# Interface changes in a nanobody designed against an ArsR family regulator

The target was an ArsR family transcriptional regulator from Halobacteria, possibly represented by a single domain.

Target sequence: MSEETDLSTVLAVLDDEYAREILTNTSIEPMSASTLSERCDASLPTIYRRLDRLEECHLVTEETELAPDGNHFSVYSANLDRLELSLEDGSFALELTYRDEDVADKFTRLWEGMR

Starting nanobody (VHH) sequence: QVQLQESGGGLVQPGGSLRLSCAASGFDFEDYSMSWVRQAPGEGREWVSRIKPFSGKKYYADSVKGRFTIARDNVKNTLYLLMDSLKSDDTAVYYCARENIESEYPLAFDYWGQGTQVTVSS

Here is the predicted structure of the unmutated complex.
């Protein structure tokens, strides 16, 4: 039920250009906030704000890694596969498909799409 | 000027409860992850709990899981720590700490309160 991702919350975060840029970058490989700051040409506070909003919607996942200096840092990966919005019987229905699925399926799709 | 002011500490018997508060001012509280960190007599600082600003995701040290609850009120710019089932080992000065959003490392704090004393003794 933390899973009750409100439609207006999801649409609001996806309307944000930085949030979308974070999603596209982290869909390719996991990235730290520092790397995203450079890639998106945005300040760390800006990046952190969007990452936390994306995490609220379960659209990114956070993983803690050990830095070479022994400190821990976080990397983020896009968790959005597909969003489906439908309007039936007088109400909107939102369906999210997350990328925590089999990696092999993702690789196969990318290979086929490149043809 | 960033300010963090803890309150709510005191003397309590084992098994008792306390609620700590941290009033924040001088910055946009709603943009920062916040933590409680404690320091027992003769010990180094020990991170206790963390809460993210938007998702509200909560993190706890193993030593306090199930007994402590962190909360925040972004309207009142206040951080809370609800402590239940207190033990003598919880005796410490408790600090409110703001996470440095210019650091890529979590639990890197740039501002601290002055602390509030919690003493658990029979």
């Amino acid at each position: 039920m933390s899973e009750e991702t409100d439609l207006s919350t999801v649409l609001a975060v996806l309307d944000d250009e930085y949030a979308r840029e974070i999603l596209t970058n982290t869909s390719i490989e996991p990235m730290s906030a520092s790397t995203l700051s450079e890639r998106c040409d945005a300040s760390l506070p800006t990046i952190y704000r969007r990452l936390d909003r994306l995490e609220e919607c379960h659209l990114v996942t956070e993983e803690t890694e050990l830095a070479p200096d022994g400190n821990h840092f976080s990397v983020y990966s896009a968790n959005l596969d597909r969003l489906e919005l439908s309007l039936e019987d007088g109400s909107f229905a939102l369906e999210l498909t997350y990328r925590d699925e089999d990696v092999a399926d993702k690789f196969t799709r990318l290979w086929e799409g490149m043809r | 000027q960033v300010q963090l002011q803890e309150s709510g500490g005191g003397l309590v018997q084992p098994g008792g409860s306390l609620r700590l508060s941290c009033a924040a001012s001088g910055f946009d509280f709603e943009d920062y992850s916040m933590s409680w960190v404690r320091q027992a007599p003769g010990e180094g600082r020990e991170w206790v709990s963390r809460i993210k600003p938007f998702s509200g995701k909560k993190y706890y040290a193993d030593s306090v899981k199930g007994r402590f609850t962190i909360a925040r009120d972004n309207v009142k710019n206040t951080l809370y720590l609800l402590m239940d089932s207190l033990k003598s080992d919880d005796t410490a000065v408790y600090y409110c700490a703001r996470e440095n959003i210019e650091s890529e490392y979590p639990l890197a704090f740039d501002y601290w309160g002055q602390g509030t004393q919690v003493t658990v003794s029979s």

The site on the target comprised a helical face bearing Pro45, Tyr48, Arg49 and the acidic Asp52, Glu55 and Glu56, together with Ser34 and the strand residues Glu62, Thr64 and Asn71 to Phe73. Numbering is sequential along each chain and follows no antibody scheme. Every structure and every effect on binding reported here came from computation rather than experiment. Each design was made from, and compared with, the best so far, termed the reference. All changes were in the binder.

## CDR2 on the acidic helix and CDR3 at the strands

The first design carried p.Pro53Met + p.Leu107Tyr. Pro53, in CDR2, had rested against target Asp52, whereas Leu107, in CDR3, had no consistent partner. In this variant, the binder's predicted hold on the target was weaker. No reliable binding arrangement emerged, so contacts could not explain the loss, and the starting nanobody remained the reference.

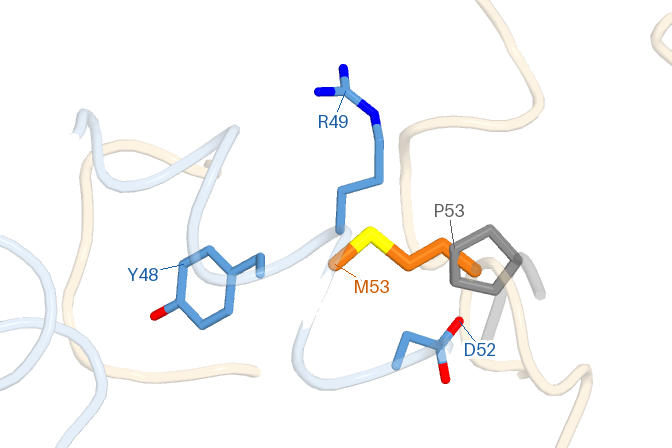
The p.Pro53Met change is overlaid on the reference pose near target Tyr48, Arg49 and Asp52, with the old side chain gray, the new one orange and target residues blue. Here and below, any dashes link polar atoms that lie close in one sampled model; a bond that most other predictions lack is treated as absent in the text.

In p.Pro53His + p.Glu104Trp + p.Tyr105Met, the same proline was replaced along with Glu104, which had touched target Ser34, and Tyr105, which had lain against target Asn71, His72 and Phe73. I judged this a loser for predicted binding. Its placement was uncertain, and no single change could be blamed.

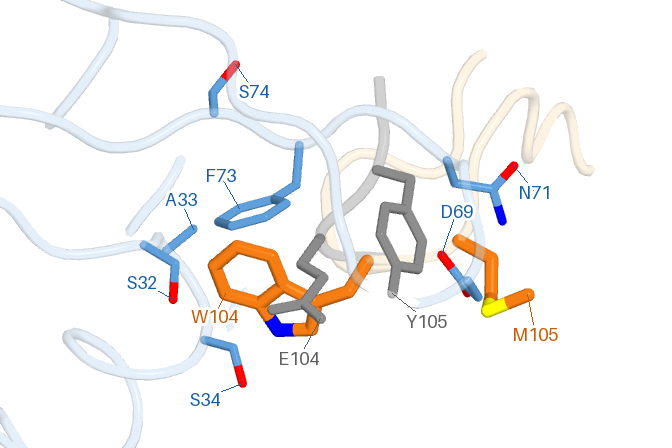
The p.Glu104Trp + p.Tyr105Met changes are overlaid on the reference pose near target Ser34, Asn71 and Phe73.

The design p.Ser55Asp + p.Tyr59Glu + p.Ser103Lys altered three residues that had hydrogen-bonded to the target: Ser55 to Asp52, Tyr59 to Glu62 and Ser103, through backbone, to Tyr48. As modelled, the combination appeared to impair binding. No dependable pose was found, although two new carboxylates facing an acidic surface may have been repelled.

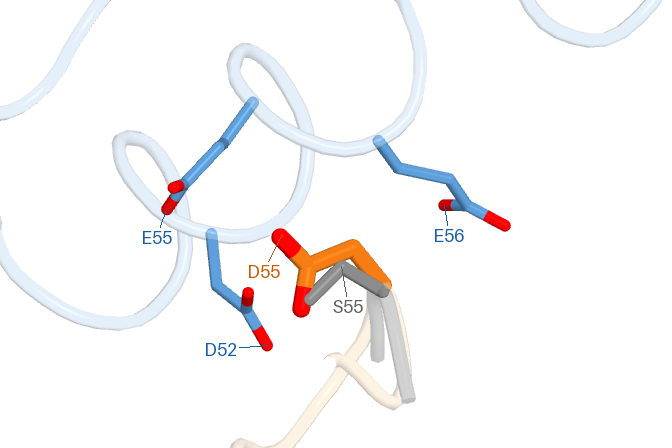
The p.Ser55Asp change is superimposed on the reference pose beside target Asp52, Glu55 and Glu56.

The single change p.Ser55Thr added a methyl group to a serine that had both hydrogen-bonded to target Asp52 and touched target Glu56. Under this change, predicted affinity went down, and the complex was poorly defined. Because threonine retains a hydroxyl, the result suggested little tolerance for branching or bulk here.

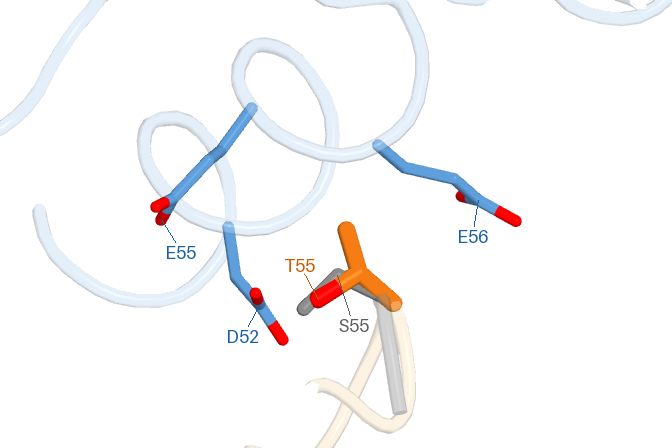
The p.Ser55Thr change is superimposed on the reference pose beside target Asp52, Glu55 and Glu56.

Next, p.Pro53Asp + p.Ser55Asp + p.Pro106Ala replaced two neighbours of target Asp52 and the CDR3 proline that had leaned on target Phe73. This form was predicted to grip the target less tightly. Its contacts could not be assigned, but crowding negative charges around Asp52 was a plausible cost.

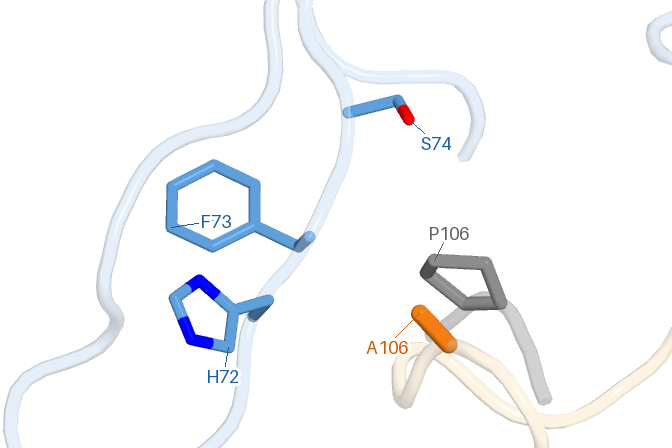
The p.Pro106Ala change is laid onto the reference pose near target His72, Phe73 and Ser74.

The pair p.Lys52Pro + p.Tyr105Lys removed a lysine that had formed salt bridges with target Glu55 and Glu62, along with the tyrosine at the target's strand. The computed hold of this variant was weaker. It could not be positioned with confidence; proline cannot form those salt bridges and may also have distorted CDR2.

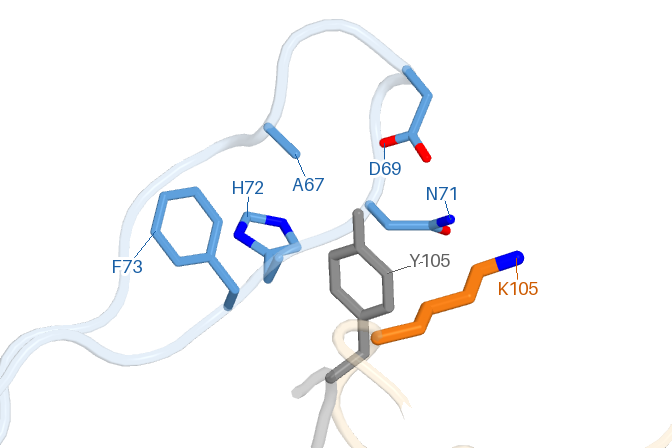
The p.Tyr105Lys change is laid onto the reference pose near target Asp69, Asn71 and Phe73.

With p.Pro53Arg + p.Tyr105Ser, a long cation replaced the proline beside target Asp52, and a small residue replaced the ring against target Asn71 to Phe73. I counted this a loser for modelled binding. No trustworthy pose resulted, so any attraction between the arginine and Asp52 remained conjecture.

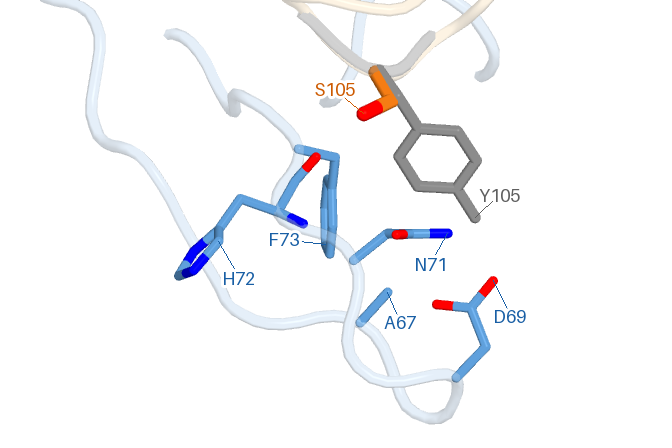
The p.Tyr105Ser change is overlaid on the reference pose near target Asn71, His72 and Phe73.

The design p.Asp31Tyr + p.Pro53Arg + p.Tyr105Gly varied those two positions again and replaced CDR1 Asp31, the salt-bridge partner of target Arg49. In the model, it appeared to impair binding. The arrangement was again uncertain, though giving up both a charge pair and an aromatic ring may have contributed.

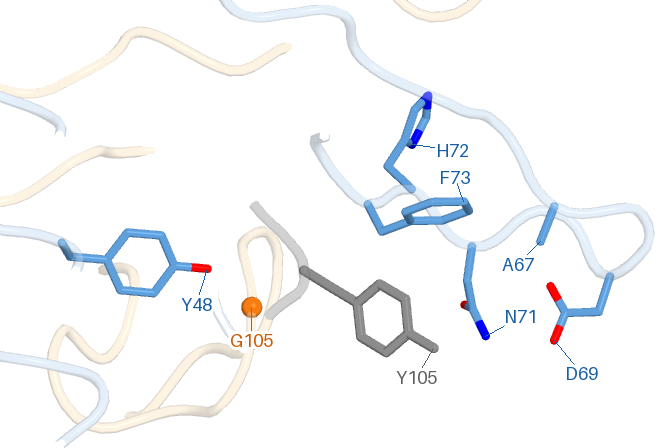
The p.Tyr105Gly change is shown with target Asp69, Asn71, His72 and Phe73.

In p.Ser55His + p.Ile101Met, a ring replaced the serine bonded to target Asp52, and a flexible chain replaced the isoleucine against target Pro45 and Tyr48. Expected affinity went down. No new contacts could be established, but the result was compatible with a need for a small side chain at position 55.

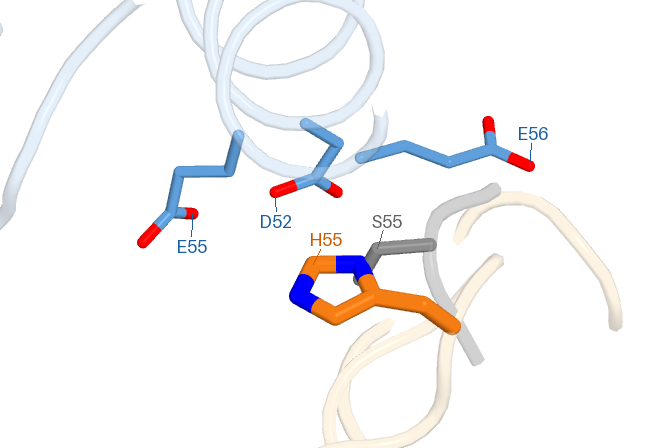
The p.Ser55His change is shown with target Asp52, Glu55 and Glu56.

## Packing around target Asp52, Tyr48 and His72

The change p.Pro53Met was then made alone, at the proline resting on target Asp52. This form was computed to grip the target less tightly and had no well-defined pose. In the starting background, proline's rigidity may have helped to maintain the shape of CDR2.

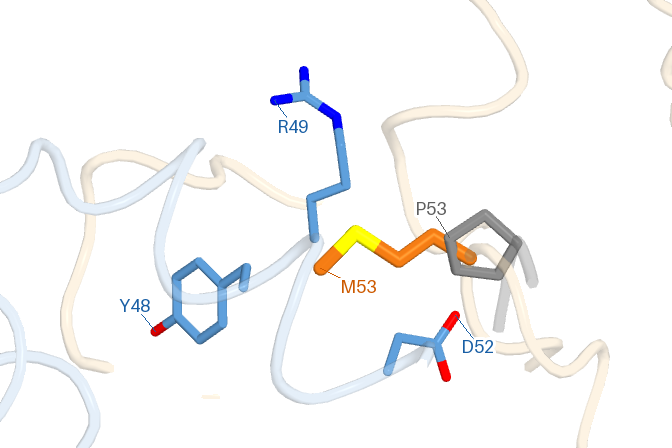
The p.Pro53Met change is overlaid on the reference pose near target Tyr48, Arg49 and Asp52.

The design p.Pro53Met + p.Glu99Met + p.Pro106Ile combined that change with replacements of Glu99, which had lacked a stable target contact, and Pro106, which had touched target Phe73. In this variant, the predicted hold was far stronger, and it became the reference. Met53 still lay against target Asp52, while Met99 reached target Tyr48. Ile106 packed against target His72 and Phe73 and formed a backbone-to-backbone hydrogen bond with His72.

Since Met53 alone had been unfavourable, the gain presumably depended on one or both CDR3 changes, which were not separated. Methionine offered the aromatic ring a nonpolar partner, and isoleucine, unlike proline, has a backbone NH available for pairing with a strand.

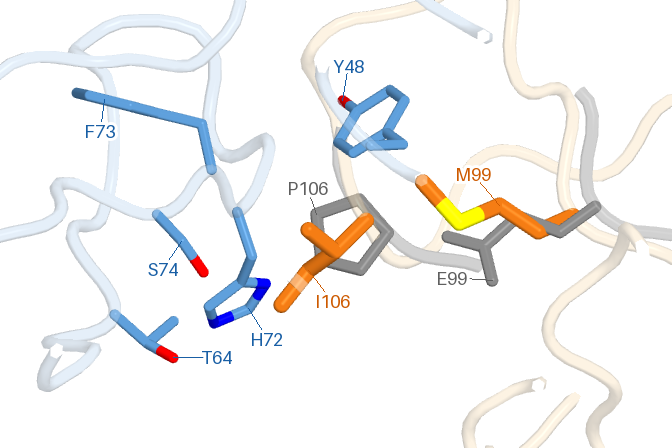
The p.Glu99Met + p.Pro106Ile changes are shown with target Tyr48, Thr64, His72 and Phe73.

On this reference, p.Tyr105Ser removed a side chain that now hydrogen-bonded to target Asp69 and lay against target Asn71 and Phe73. I rated it a loser for predicted binding, and Tyr105 was kept. Ser105 only grazed target His72. It was probably too short to replace the ring's contacts, and a new hydrogen bond from binder Glu104 to target Ser34 did not compensate.

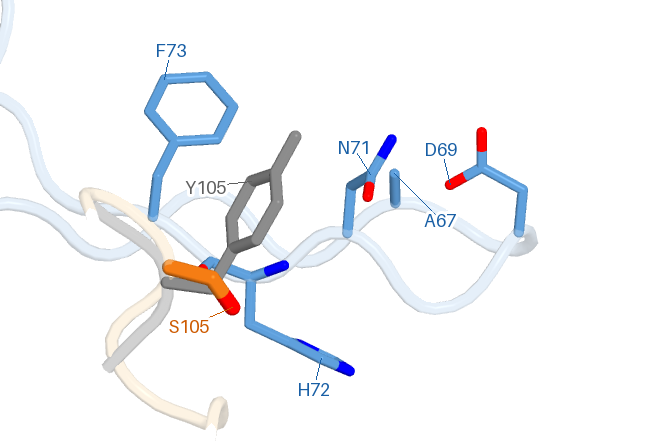
The p.Tyr105Ser change is shown with target Asp69, Asn71, His72 and Phe73.

## Charges along the target helix

The change p.Phe54Lys replaced a ring that had lain across target Arg49, Asp52 and Arg53. As modelled, it appeared to enhance binding, and this design became the reference. Lys54 kept only the backbone hydrogen bond to Asp52, and binder Asp31 lost its salt bridge to Arg49. The contacts therefore did not explain the gain, although longer-range attraction to the helix's acidic residues was possible.

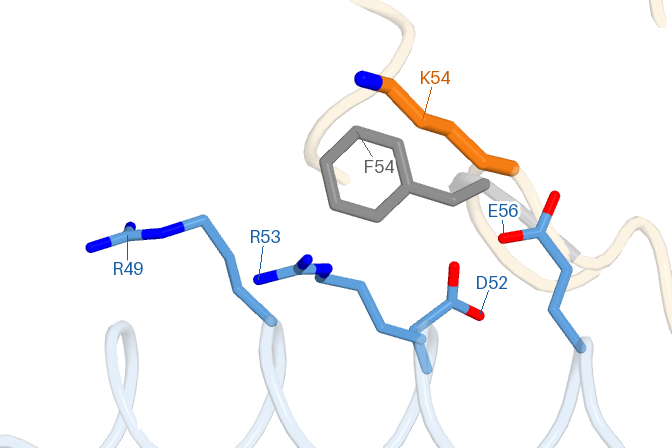
The p.Phe54Lys change is shown with target Arg49, Asp52, Arg53 and Glu56.

The design p.Lys52Arg + p.Ser55Tyr + p.Ser103Asp altered the lysine bridging target Glu55 and Glu62 and the serines bonded to target Asp52 and Tyr48. Under these changes, predicted affinity fell sharply, and the reference stood. No credible pose remained. A bulky residue at position 55 was one suspect, given the result with threonine, but its effect was not isolated.

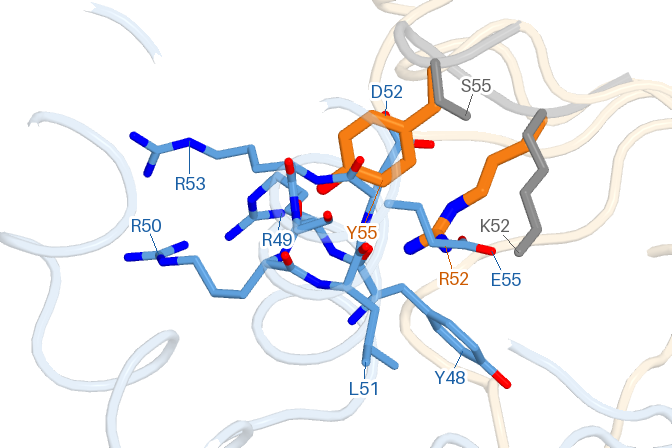
The p.Lys52Arg + p.Ser55Tyr changes are overlaid on the reference pose along target Tyr48 to Glu55.

With p.Met53Arg, a positive charge replaced the methionine resting against target Asp52. This form was predicted to grip the target far less tightly and was set aside. Arg53 did form a salt bridge with Asp52 and touched target Tyr48, while binder Glu104 gained hydrogen bonds to target Ser32 and Ser34. However, binder Lys54 and Ser55 lost their backbone hydrogen bonds to Asp52, and binder Arg50 lost a salt bridge with target Glu62. Accommodating arginine seemed to have displaced CDR2, costing more than the new charge pair supplied.

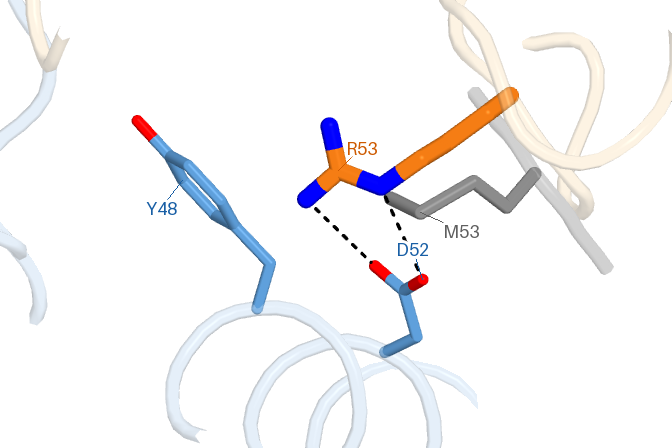
The p.Met53Arg change is shown with target Tyr48 and Asp52.

## The flanks at target Glu62 and Pro45

The pair p.Tyr59Met + p.Ile101Leu replaced the tyrosine hydrogen-bonded to target Glu62 and the isoleucine that now touched only target Pro45. In this variant, the computed hold was stronger, and both changes were retained. Met59 merely brushed target Thr64, whereas Leu101 met both Pro45 and Tyr48. Binder Asp31 and Met53 also settled against target Arg49, with Asp31 adding a backbone hydrogen bond. A closer fit along the helix may have outweighed the lost bond to Glu62, although neither change was tested alone.

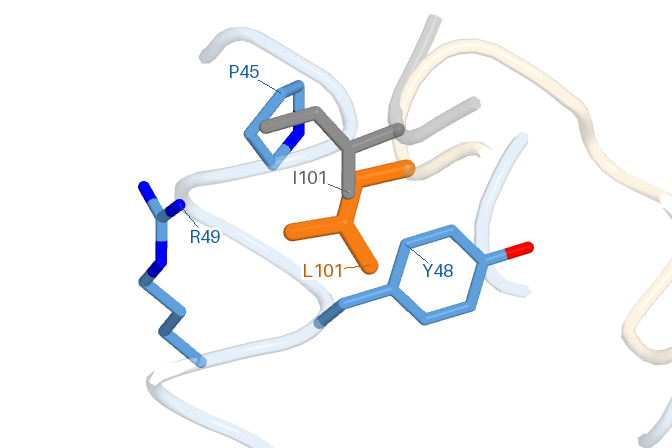
The p.Ile101Leu change is shown with target Pro45, Tyr48 and Arg49.

## The interface as a whole

The best design overall carried p.Pro53Met + p.Phe54Lys + p.Tyr59Met + p.Glu99Met + p.Ile101Leu + p.Pro106Ile. It was predicted to bind far better than the starting nanobody, with a confidently modelled interface.

Final sequence: QVQLQESGGGLVQPGGSLRLSCAASGFDFEDYSMSWVRQAPGEGREWVSRIKMKSGKKMYADSVKGRFTIARDNVKNTLYLLMDSLKSDDTAVYYCARMNLESEYILAFDYWGQGTQVTVSS

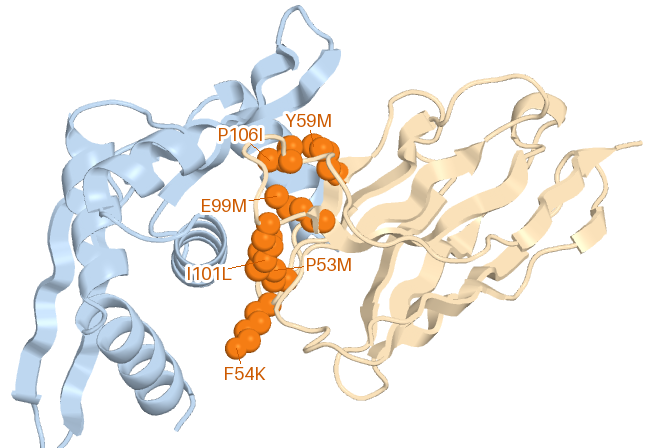
The final complex is shown with the target pale blue, the binder pale orange and the side chains that differ from the start as orange spheres.

At the target's acidic surface, the predictions favoured positive charges at binder positions 50, 52 and 54, a small serine at 55, and intact backbone hydrogen bonds to target Asp52. Around target Pro45, Tyr48 and His72, they favoured combinations of nonpolar side chains: binder Met99, Leu101 and Ile106, with Met53 accepted only alongside the changes at 99 and 106. Against the strand at target Asn71, they preferred the large aromatic Tyr105. The changes to avoid, on the same computed evidence, were enlarging Ser55, shortening Tyr105, placing arginine at 53 despite its salt bridge and, less certainly, adding acidic residues to CDR2 or replacing Lys52.